Reading a nanobody interface with an Agenet domain protein

The target is an Agenet domain-containing protein from flowering plants (Mesangiospermae), possibly a single domain of it: MVFRRGDQVEVSSKEDGFAGSYFPATVVSELTKEEYIVQYMTLLKEDKSGPLREIVAPDEIRPVPPEIPATGFNLRDRVDAFANDGWWVGKITGKIGAKYFVRFQSTGDEGAYSLSDLRVHQEYVNGKWVPS

The starting binder is a nanobody of 120 residues: QVQLQESGGGLVQAGGSLRLSCAASGSISGFDFLDWDRQAPGKQRELVATITNRGYTDYADSVKGRFTISRDNAKNTVYLQMNSLKPEDTAVYYCNANRSRRLRYTEVYWGQGTQVTVSS

Predicted structure:
């Protein structure tokens, strides 16, 4: 078992439109060797009655990535942008003033983000963070 | 759409027991979380007990060791056995069922509630 009650984690989805997204959550419990209950830090139930909870498989959960300081990004850098209560992978397509334009892998949409809403994209593979 | 109906509430003396039932109009086996919540007058609704489709149970600290949640999928019914009742347990008790459709989407269904009154 990789995670324990109280661990801060990120949760992914394989559904269309969510590829490359990660949502912050806390582990509520281990269920079996392979599954976890998580409670989201940002997402709420549709009726807003409380935080969203999910049962997730091992390939849908990862630790929070280590912080990598960045003073800026270059064209085509892979980044995660924080939007819609989660992190979404994309590529830098330009910069105007203090805003970076990011084209999202999952939707093909483009948006503008400040440096504080961006982080270096990282991959979590076989229990290790690898460069992207 | 699933409808939920609670029953089994009533007036009971402190130290007594009650068993609440929540009958569903359809299958409960597909819901990730089946919960009992309660709301006392002038207070916010609070989660009391939860049971998952994997059999995991958890409870609010105020009821641990006294309350037991269980389910019967064949009868589409969720239960809350309440023992060693205290006046502080007086509330309307609600059953609710949650089905997650990944991240941004959850189906949540609520019953209408059943009153539990614990007299000293």
């Amino acid at each position: 078992m990789v995670f324990r009650r109280g661990d801060q984690v990120e949760v992914s989805s394989k559904e269309d439109g969510f590829a490359g997204s990660y949502f912050p959550a806390t582990v509520v419990s281990e269920l079996t060797k392979e599954e976890y209950i998580v409670q989201y830090m940002t997402l709420l139930k549709e009726d807003k009655s409380g935080p969203l909870r999910e049962i997730v498989a091992p390939d849908e959960i990862r630790p929070v990535p280590p912080e990598i300081p960045a003073t800026g990004f270059n064209l085509r850098d892979r980044v995660d942008a924080f939007a819609n209560d989660g992190w979404w992978v994309g590529k830098i397509t330009g910069k105007i003033g203090a805003k970076y334009f990011v084209r999202f892998q999952s939707t093909g949409d483009e948006g503008a983000y400040s440096l504080s809403d961006l982080r270096v994209h990282q991959e979590y593979v076989n229990g290790k963070w690898v460069p992207s | 759409q699933v409808q939920l109906q609670e029953s089994g509430g009533g007036l009971v003396q402190a130290g007594g027991s009650l068993r609440l039932s929540c009958a569903a109009s359809g299958s409960i086996s597909g819901f990730d979380f089946l919960d009992w919540d309660r709301q006392a007058p002038g207070k916010q609704r609070e989660l009391v007990a939860t049971i998952t489709n994997r059999g995991y149970t958890d409870y609010a600290d105020s009821v641990k060791g006294r309350f037991t949640i269980s389910r019967d999928n064949a009868k589409n019914t969720v239960y809350l056995q309440m023992n060693s009742l205290k006046p502080e347990d007086t509330a309307v008790y609600y059953c609710n069922a949650n089905r997650s459709r990944r991240l941004r989407y959850t189906e949540v269904y609520w019953g209408q509630g059943t009153q539990v009154t614990v007299s000293s």

Numbering runs sequentially along each chain, without an antibody scheme. All structures and effects on binding here are a prediction model's presumably reasonable guesses, not measurements.

The site spans several strands and neighbouring loops. From CDR1, binder Phe33 rests on target Ile37, Arg53 and Glu54, while binder Asp35 pairs with that arginine. CDR2 covers target Leu31 and reaches Arg5 and Glu35. CDR3 meets the target's acidic Glu15, Glu54 and Glu60, an aromatic patch of Phe18, Phe23 and Tyr40, and the loop from Lys45 to Asp47. Each trial edits the template, meaning the best binder so far, and is compared with it.

Trial 1 changes Phe33 to Tyr and Leu103 to Tyr. The phenylalanine lies against target Ile37, Arg53 and Glu54, and the leucine against the target's aromatic patch, Ser13 and Leu43. The predicted effect is strongly negative. No reliable pose emerges. Either site may resist a larger, more polar side chain, but the edits cannot be judged separately.

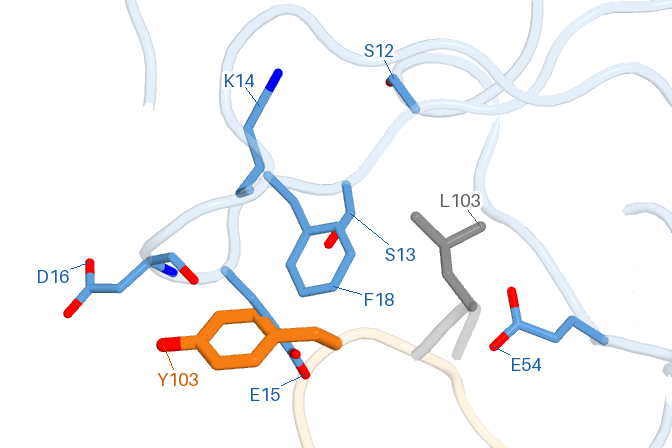
Leu103 to Tyr, laid onto the template's pose, with the old side chain gray, the new one orange and target residues, including Ser13, Glu15 and Phe18, blue. The close-ups each come from a single predicted structure, whose polar contacts are dashed; the discussion ignores those that don't recur across predictions.

Trial 2 changes Glu107 to Thr, at a CDR3 position with no steady hold on the target. The variant scores below the template. It cannot be placed with confidence, and the contacts do not explain the loss.

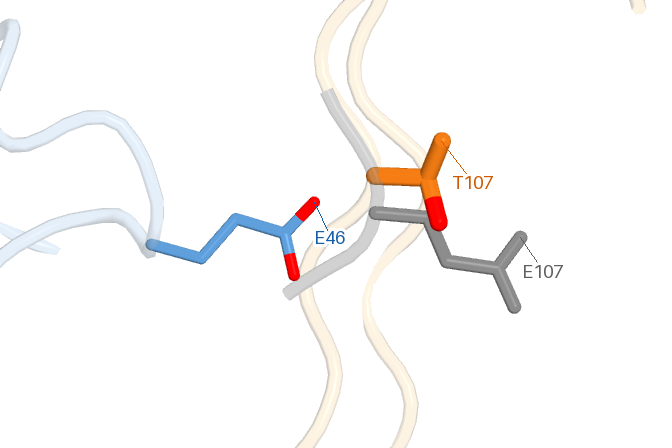
Glu107 to Thr, beside target Glu46.

Trial 3 combines Tyr105 to Pro with Thr106 to Ser. The tyrosine leans on target Glu46, the threonine on target Lys45 and Leu52. The pair is predicted to be beneficial and enters the template. Both new residues only graze the target, while binder Phe33 gains target Ile55 and binder Ser100 loses its packing on target Glu54. Since proline restricts the backbone, a better loop shape is a plausible reason, though neither edit is isolated.

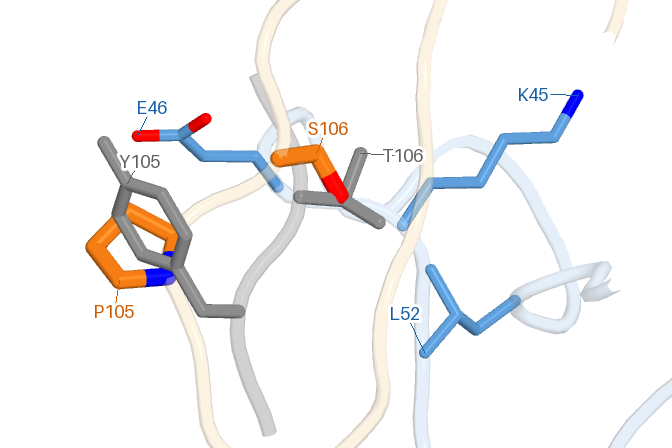
Tyr105 to Pro and Thr106 to Ser, with target Lys45, Glu46 and Leu52.

Trial 4 changes Phe33 to Val and Arg101 to Lys. The ring now covers target Ile37 and Arg53 through Ile55, whereas the arginine merely brushes target Leu52 and Glu54. The result is far inferior by the score, and no dependable pose is found. Valine may be too small to replace the ring, although the lysine could also contribute.

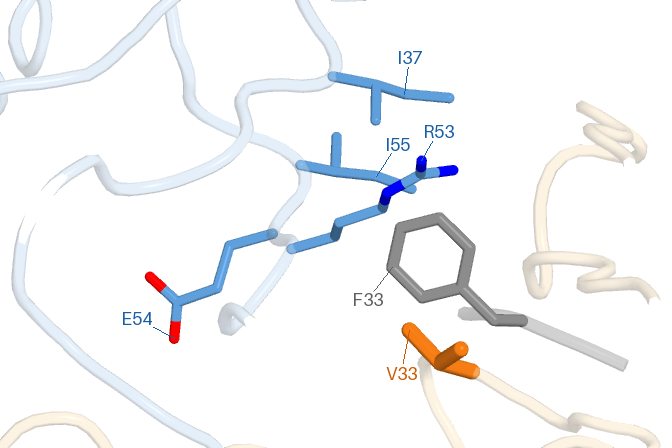
Phe33 to Val, with target Ile37, Arg53, Glu54 and Ile55.

Trial 5 changes Asp58 to Val in CDR2, where the aspartate forms a salt bridge with target Arg5. This is expected to reduce affinity. Valine settles against target Val28, and Arg5 pairs with binder Asp61 instead, but also lies near binder Lys64. The lost bridge and this meeting of positive charges probably outweigh the gains.

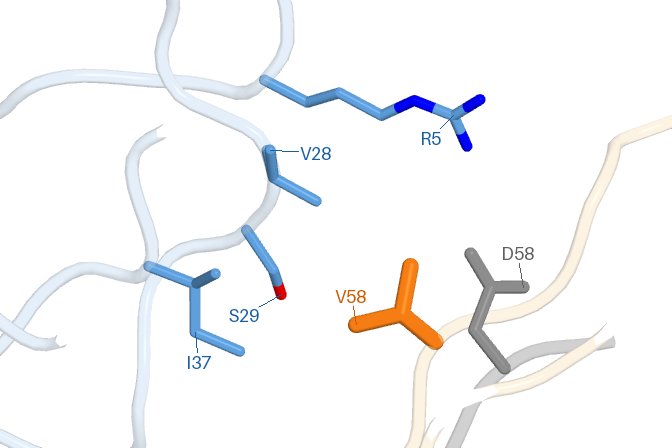
Asp58 to Val, near target Arg5 and Val28.

Trial 6 changes Ser106 to Asp, replacing a residue in light contact with target Glu46 and Leu52. The predicted effect is negative. Aspartate packs against Glu46 and hydrogen-bonds to its backbone, while binder Leu103 loses a contact with target Trp88. Placing an acid beside an acid may cost more than the hydrogen bond returns.

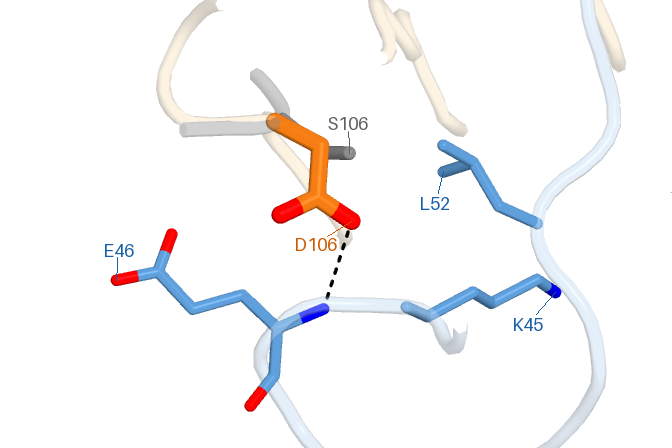
Ser106 to Asp, with target Lys45, Glu46 and Leu52.

Trial 7 changes Asn98 to Glu at the base of CDR3, where the asparagine scarcely reaches target Arg53. The variant scores above the template and replaces it. Glutamate lies along target Lys45 and forms salt bridges with both Lys45 and Arg53. The pose shifts: binder Ser100, Arg102 and Leu103 gain contacts with target Glu54, Ile55 and Tyr40 respectively, while losses include the hydrogen bond from binder Thr50 to target Arg53. Matching this basic patch with a negative charge is the likely benefit.

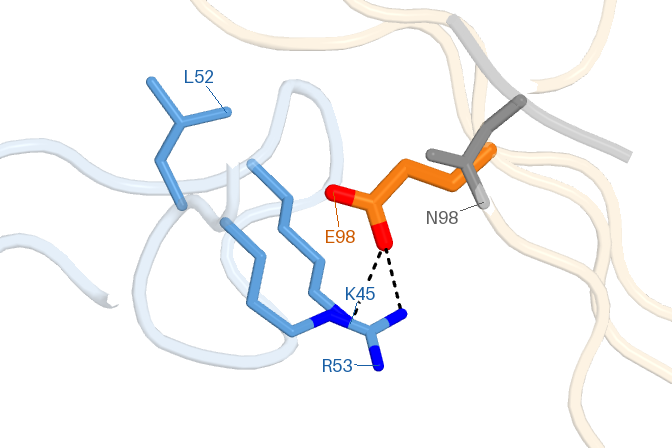
Asn98 to Glu, with target Lys45, Leu52 and Arg53.

Trial 8 changes binder Asp35 to Glu, lengthening another acid paired with target Arg53. The edit is predicted to be strongly deleterious. The salt bridge survives, so the contacts give no explanation; perhaps the extra methylene fits poorly.

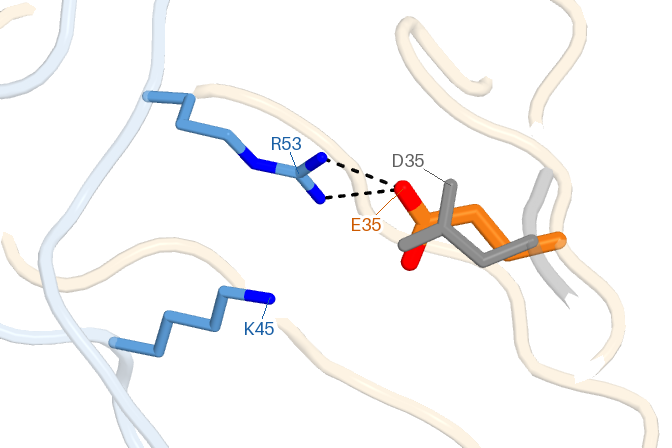
Binder Asp35 to Glu, with target Lys45 and Arg53.

Trial 9 changes Arg102 to Lys. The arginine rests on target Glu15, bridges to Glu54 and Glu60, and makes hydrogen bonds involving the backbone at target Glu54 and Ile55. Lysine is superior by the score and is carried forward. It keeps all of these except the Glu54 salt bridge. Binder Arg104 gains a hydrogen bond to the backbone of target Asp16, and binder Ser100 loses its bond to target Glu54. The slimmer cation may let the loop seat more comfortably.

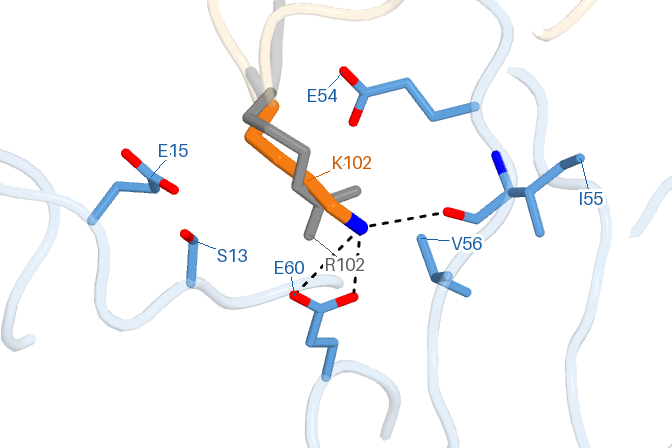
Arg102 to Lys, among target Glu15, Glu54, Ile55 and Glu60.

Trial 10 changes Ser100 to Val, where the serine sits against target Glu54. The variant scores far below the template. Valine keeps that contact, but binder Lys102 trades its backbone hydrogen bonding at target Glu54 and Ile55 for packing and a salt bridge with Glu54, and binder Leu103 leaves target Ser13. The branched side chain seems to disturb the loop's alignment with the target strand.

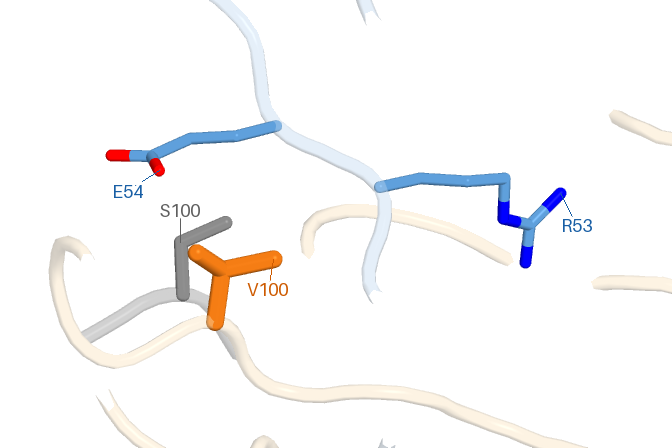
Ser100 to Val, beside target Arg53 and Glu54.

Trial 11 combines Ser100 to Val with Glu107 to Thr. The serine contacts target Glu54, and the glutamate now skims target Glu46. Together they are expected to reduce affinity. Binder Lys102 rearranges as before, binder Arg54 leaves target Leu31, and the threonine hydrogen-bonds to target Glu46. The loss is milder than with valine alone, so threonine may compensate in part here, although it scores poorly on the starting design.

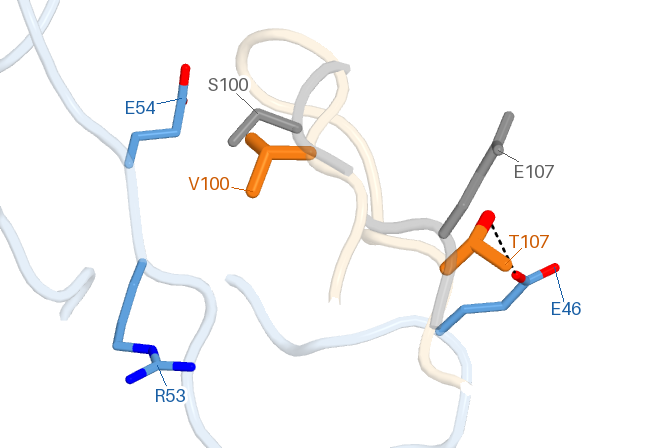
Ser100 to Val and Glu107 to Thr, with target Glu46, Arg53 and Glu54.

Trial 12 changes Pro105 to Phe, at a proline that by now packs against target Glu46. The predicted effect is large and negative. Phenylalanine hardly meets that glutamate. With tyrosine also absent from the better design of trial 3, this suggests that proline's compact, constrained shape serves better than aromatic bulk.

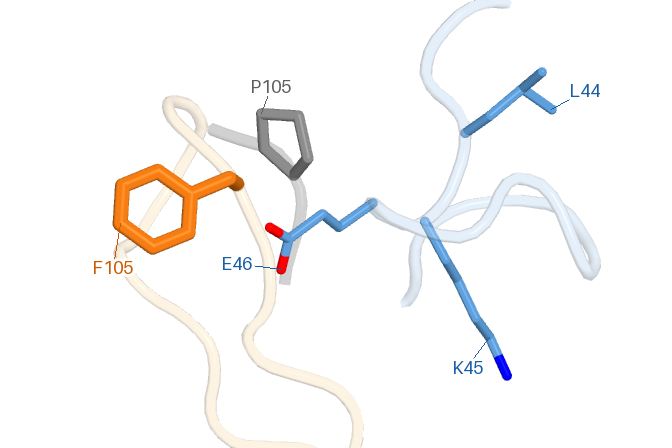
Pro105 to Phe, along target Leu44, Lys45 and Glu46.

Trial 13 changes Phe33 to His and Asp58 to Tyr. The phenylalanine covers target Ile37, Arg53 and Glu54, while the aspartate retains only a faint contact with target Arg5. By the score the variant is much inferior, and its placement is uncertain. A smaller, polar ring may suit target Ile37 poorly, but the tyrosine's share is unknown.

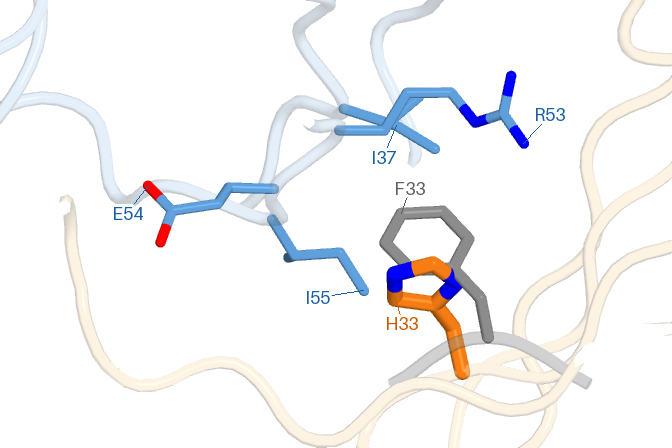
Phe33 to His, with target Ile37, Arg53, Glu54 and Ile55.

Trial 14 changes binder Thr52 to Arg and Asn53 to Tyr in CDR2. Both original residues lightly touch target Ile55, and the threonine also Ile37. The pair is predicted to be highly deleterious. No trustworthy pose results. Large side chains may crowd this surface, since a light contact need not mean spare room.

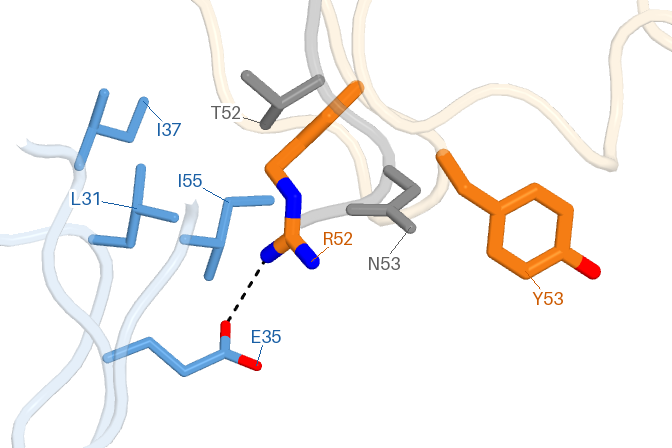
Thr52 to Arg and Asn53 to Tyr, with target Leu31, Glu35, Ile37 and Ile55.

Trial 15 changes Glu98 to Asp, shortening the acid that bridges target Lys45 and Arg53. The edit is predicted to be about neutral, and the template keeps glutamate. Both salt bridges persist, and binder Ser100 regains its hydrogen bond to target Glu54. Charge appears to matter more than length here, unlike at binder position 35.

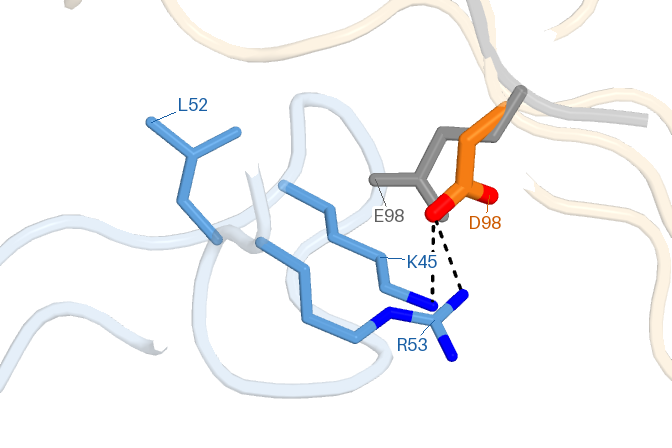
Glu98 to Asp, with target Lys45, Leu52 and Arg53.

Trial 16 changes Lys102 to Met. The lysine touches target Glu15, pairs with Glu60 and hydrogen-bonds at Glu54 and Ile55. A large reduction in affinity is expected. Methionine keeps the backbone bond to target Glu54 but turns toward target Val11, Ser12, Ser13, Phe23, Tyr40 and Leu43. Binder Leu103 loses its contacts with target Ser13, Tyr40 and Glu54. The uncharged chain apparently forfeits the salt bridge and competes for its neighbour's place.

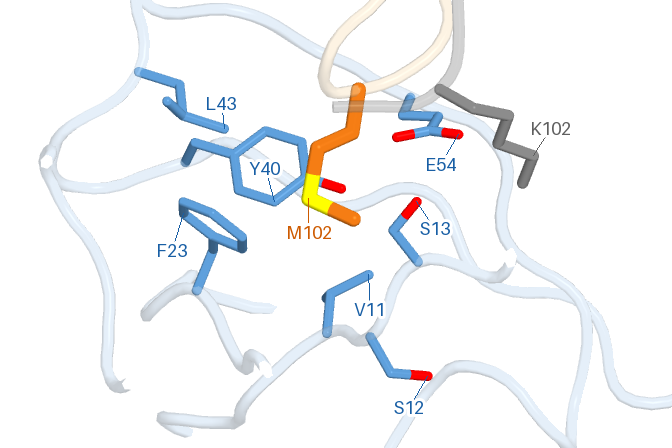
Lys102 to Met, with target Val11, Ser13, Phe23, Tyr40, Leu43 and Glu54.

Trial 17 changes Leu103 to Ile and Glu107 to Asn. The leucine lies on target Ser13 and the aromatic patch, with a backbone hydrogen bond to target Glu54; the glutamate grazes target Glu46. The variant scores far below the template. Isoleucine picks up target Glu15 but loses Tyr40 and the backbone bond, asparagine stays marginal, and binder Thr50 regains its bond to target Arg53. Branching next to the backbone may spoil the fit, though the asparagine cannot be cleared.

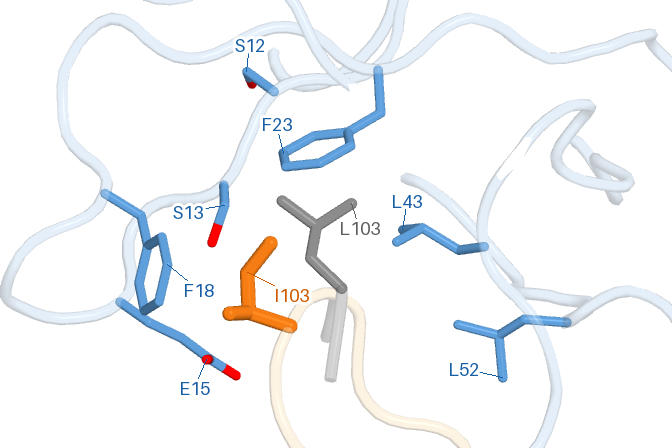
Leu103 to Ile, with target Ser13, Glu15, Phe18 and Phe23.

The best design carries Asn98 to Glu, Arg102 to Lys, Tyr105 to Pro and Thr106 to Ser. It scores far above the start, and its interface is predicted with moderate confidence. Its sequence is: QVQLQESGGGLVQAGGSLRLSCAASGSISGFDFLDWDRQAPGKQRELVATITNRGYTDYADSVKGRFTISRDNAKNTVYLQMNSLKPEDTAVYYCNAERSRKLRPSEVYWGQGTQVTVSS

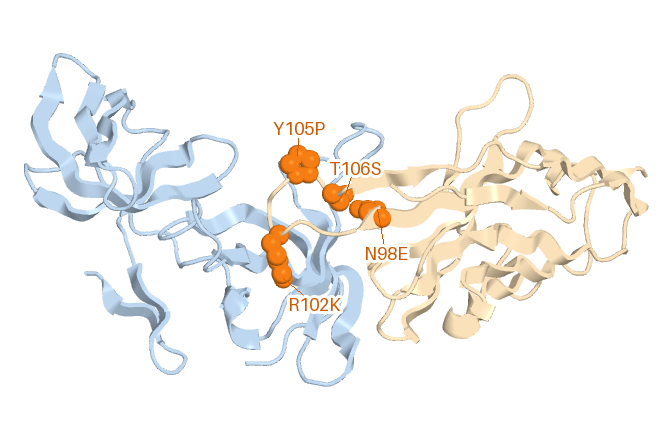
The whole final complex, with the target pale blue, the binder pale orange and the side chains that differ from the start as orange spheres.

For this target, the predictions favor a binder that matches each charged patch. Target Lys45 and Arg53 are best served by either acid at binder position 98, with aspartate rather than glutamate at 35. Target Glu60 calls for a cation at binder position 102, preferably lysine. Hydrophobic packing centres on binder Phe33 over target Ile37 and binder Leu103 on the aromatic patch; every replacement of these scores far lower, though always alongside another edit. Binder Arg54, Tyr56, Arg104, Val108 and Trp110 complete the modelled interface but are untested.

The predictions also favor compact residues along CDR3, namely Ser100, Pro105 and Ser106, and intact backbone hydrogen bonding at target Glu54 and Ile55. On the binder they disfavor valine at 58 or 100, methionine at 102, phenylalanine at 105, aspartate at 106, and bulky residues placed together at 52 and 53.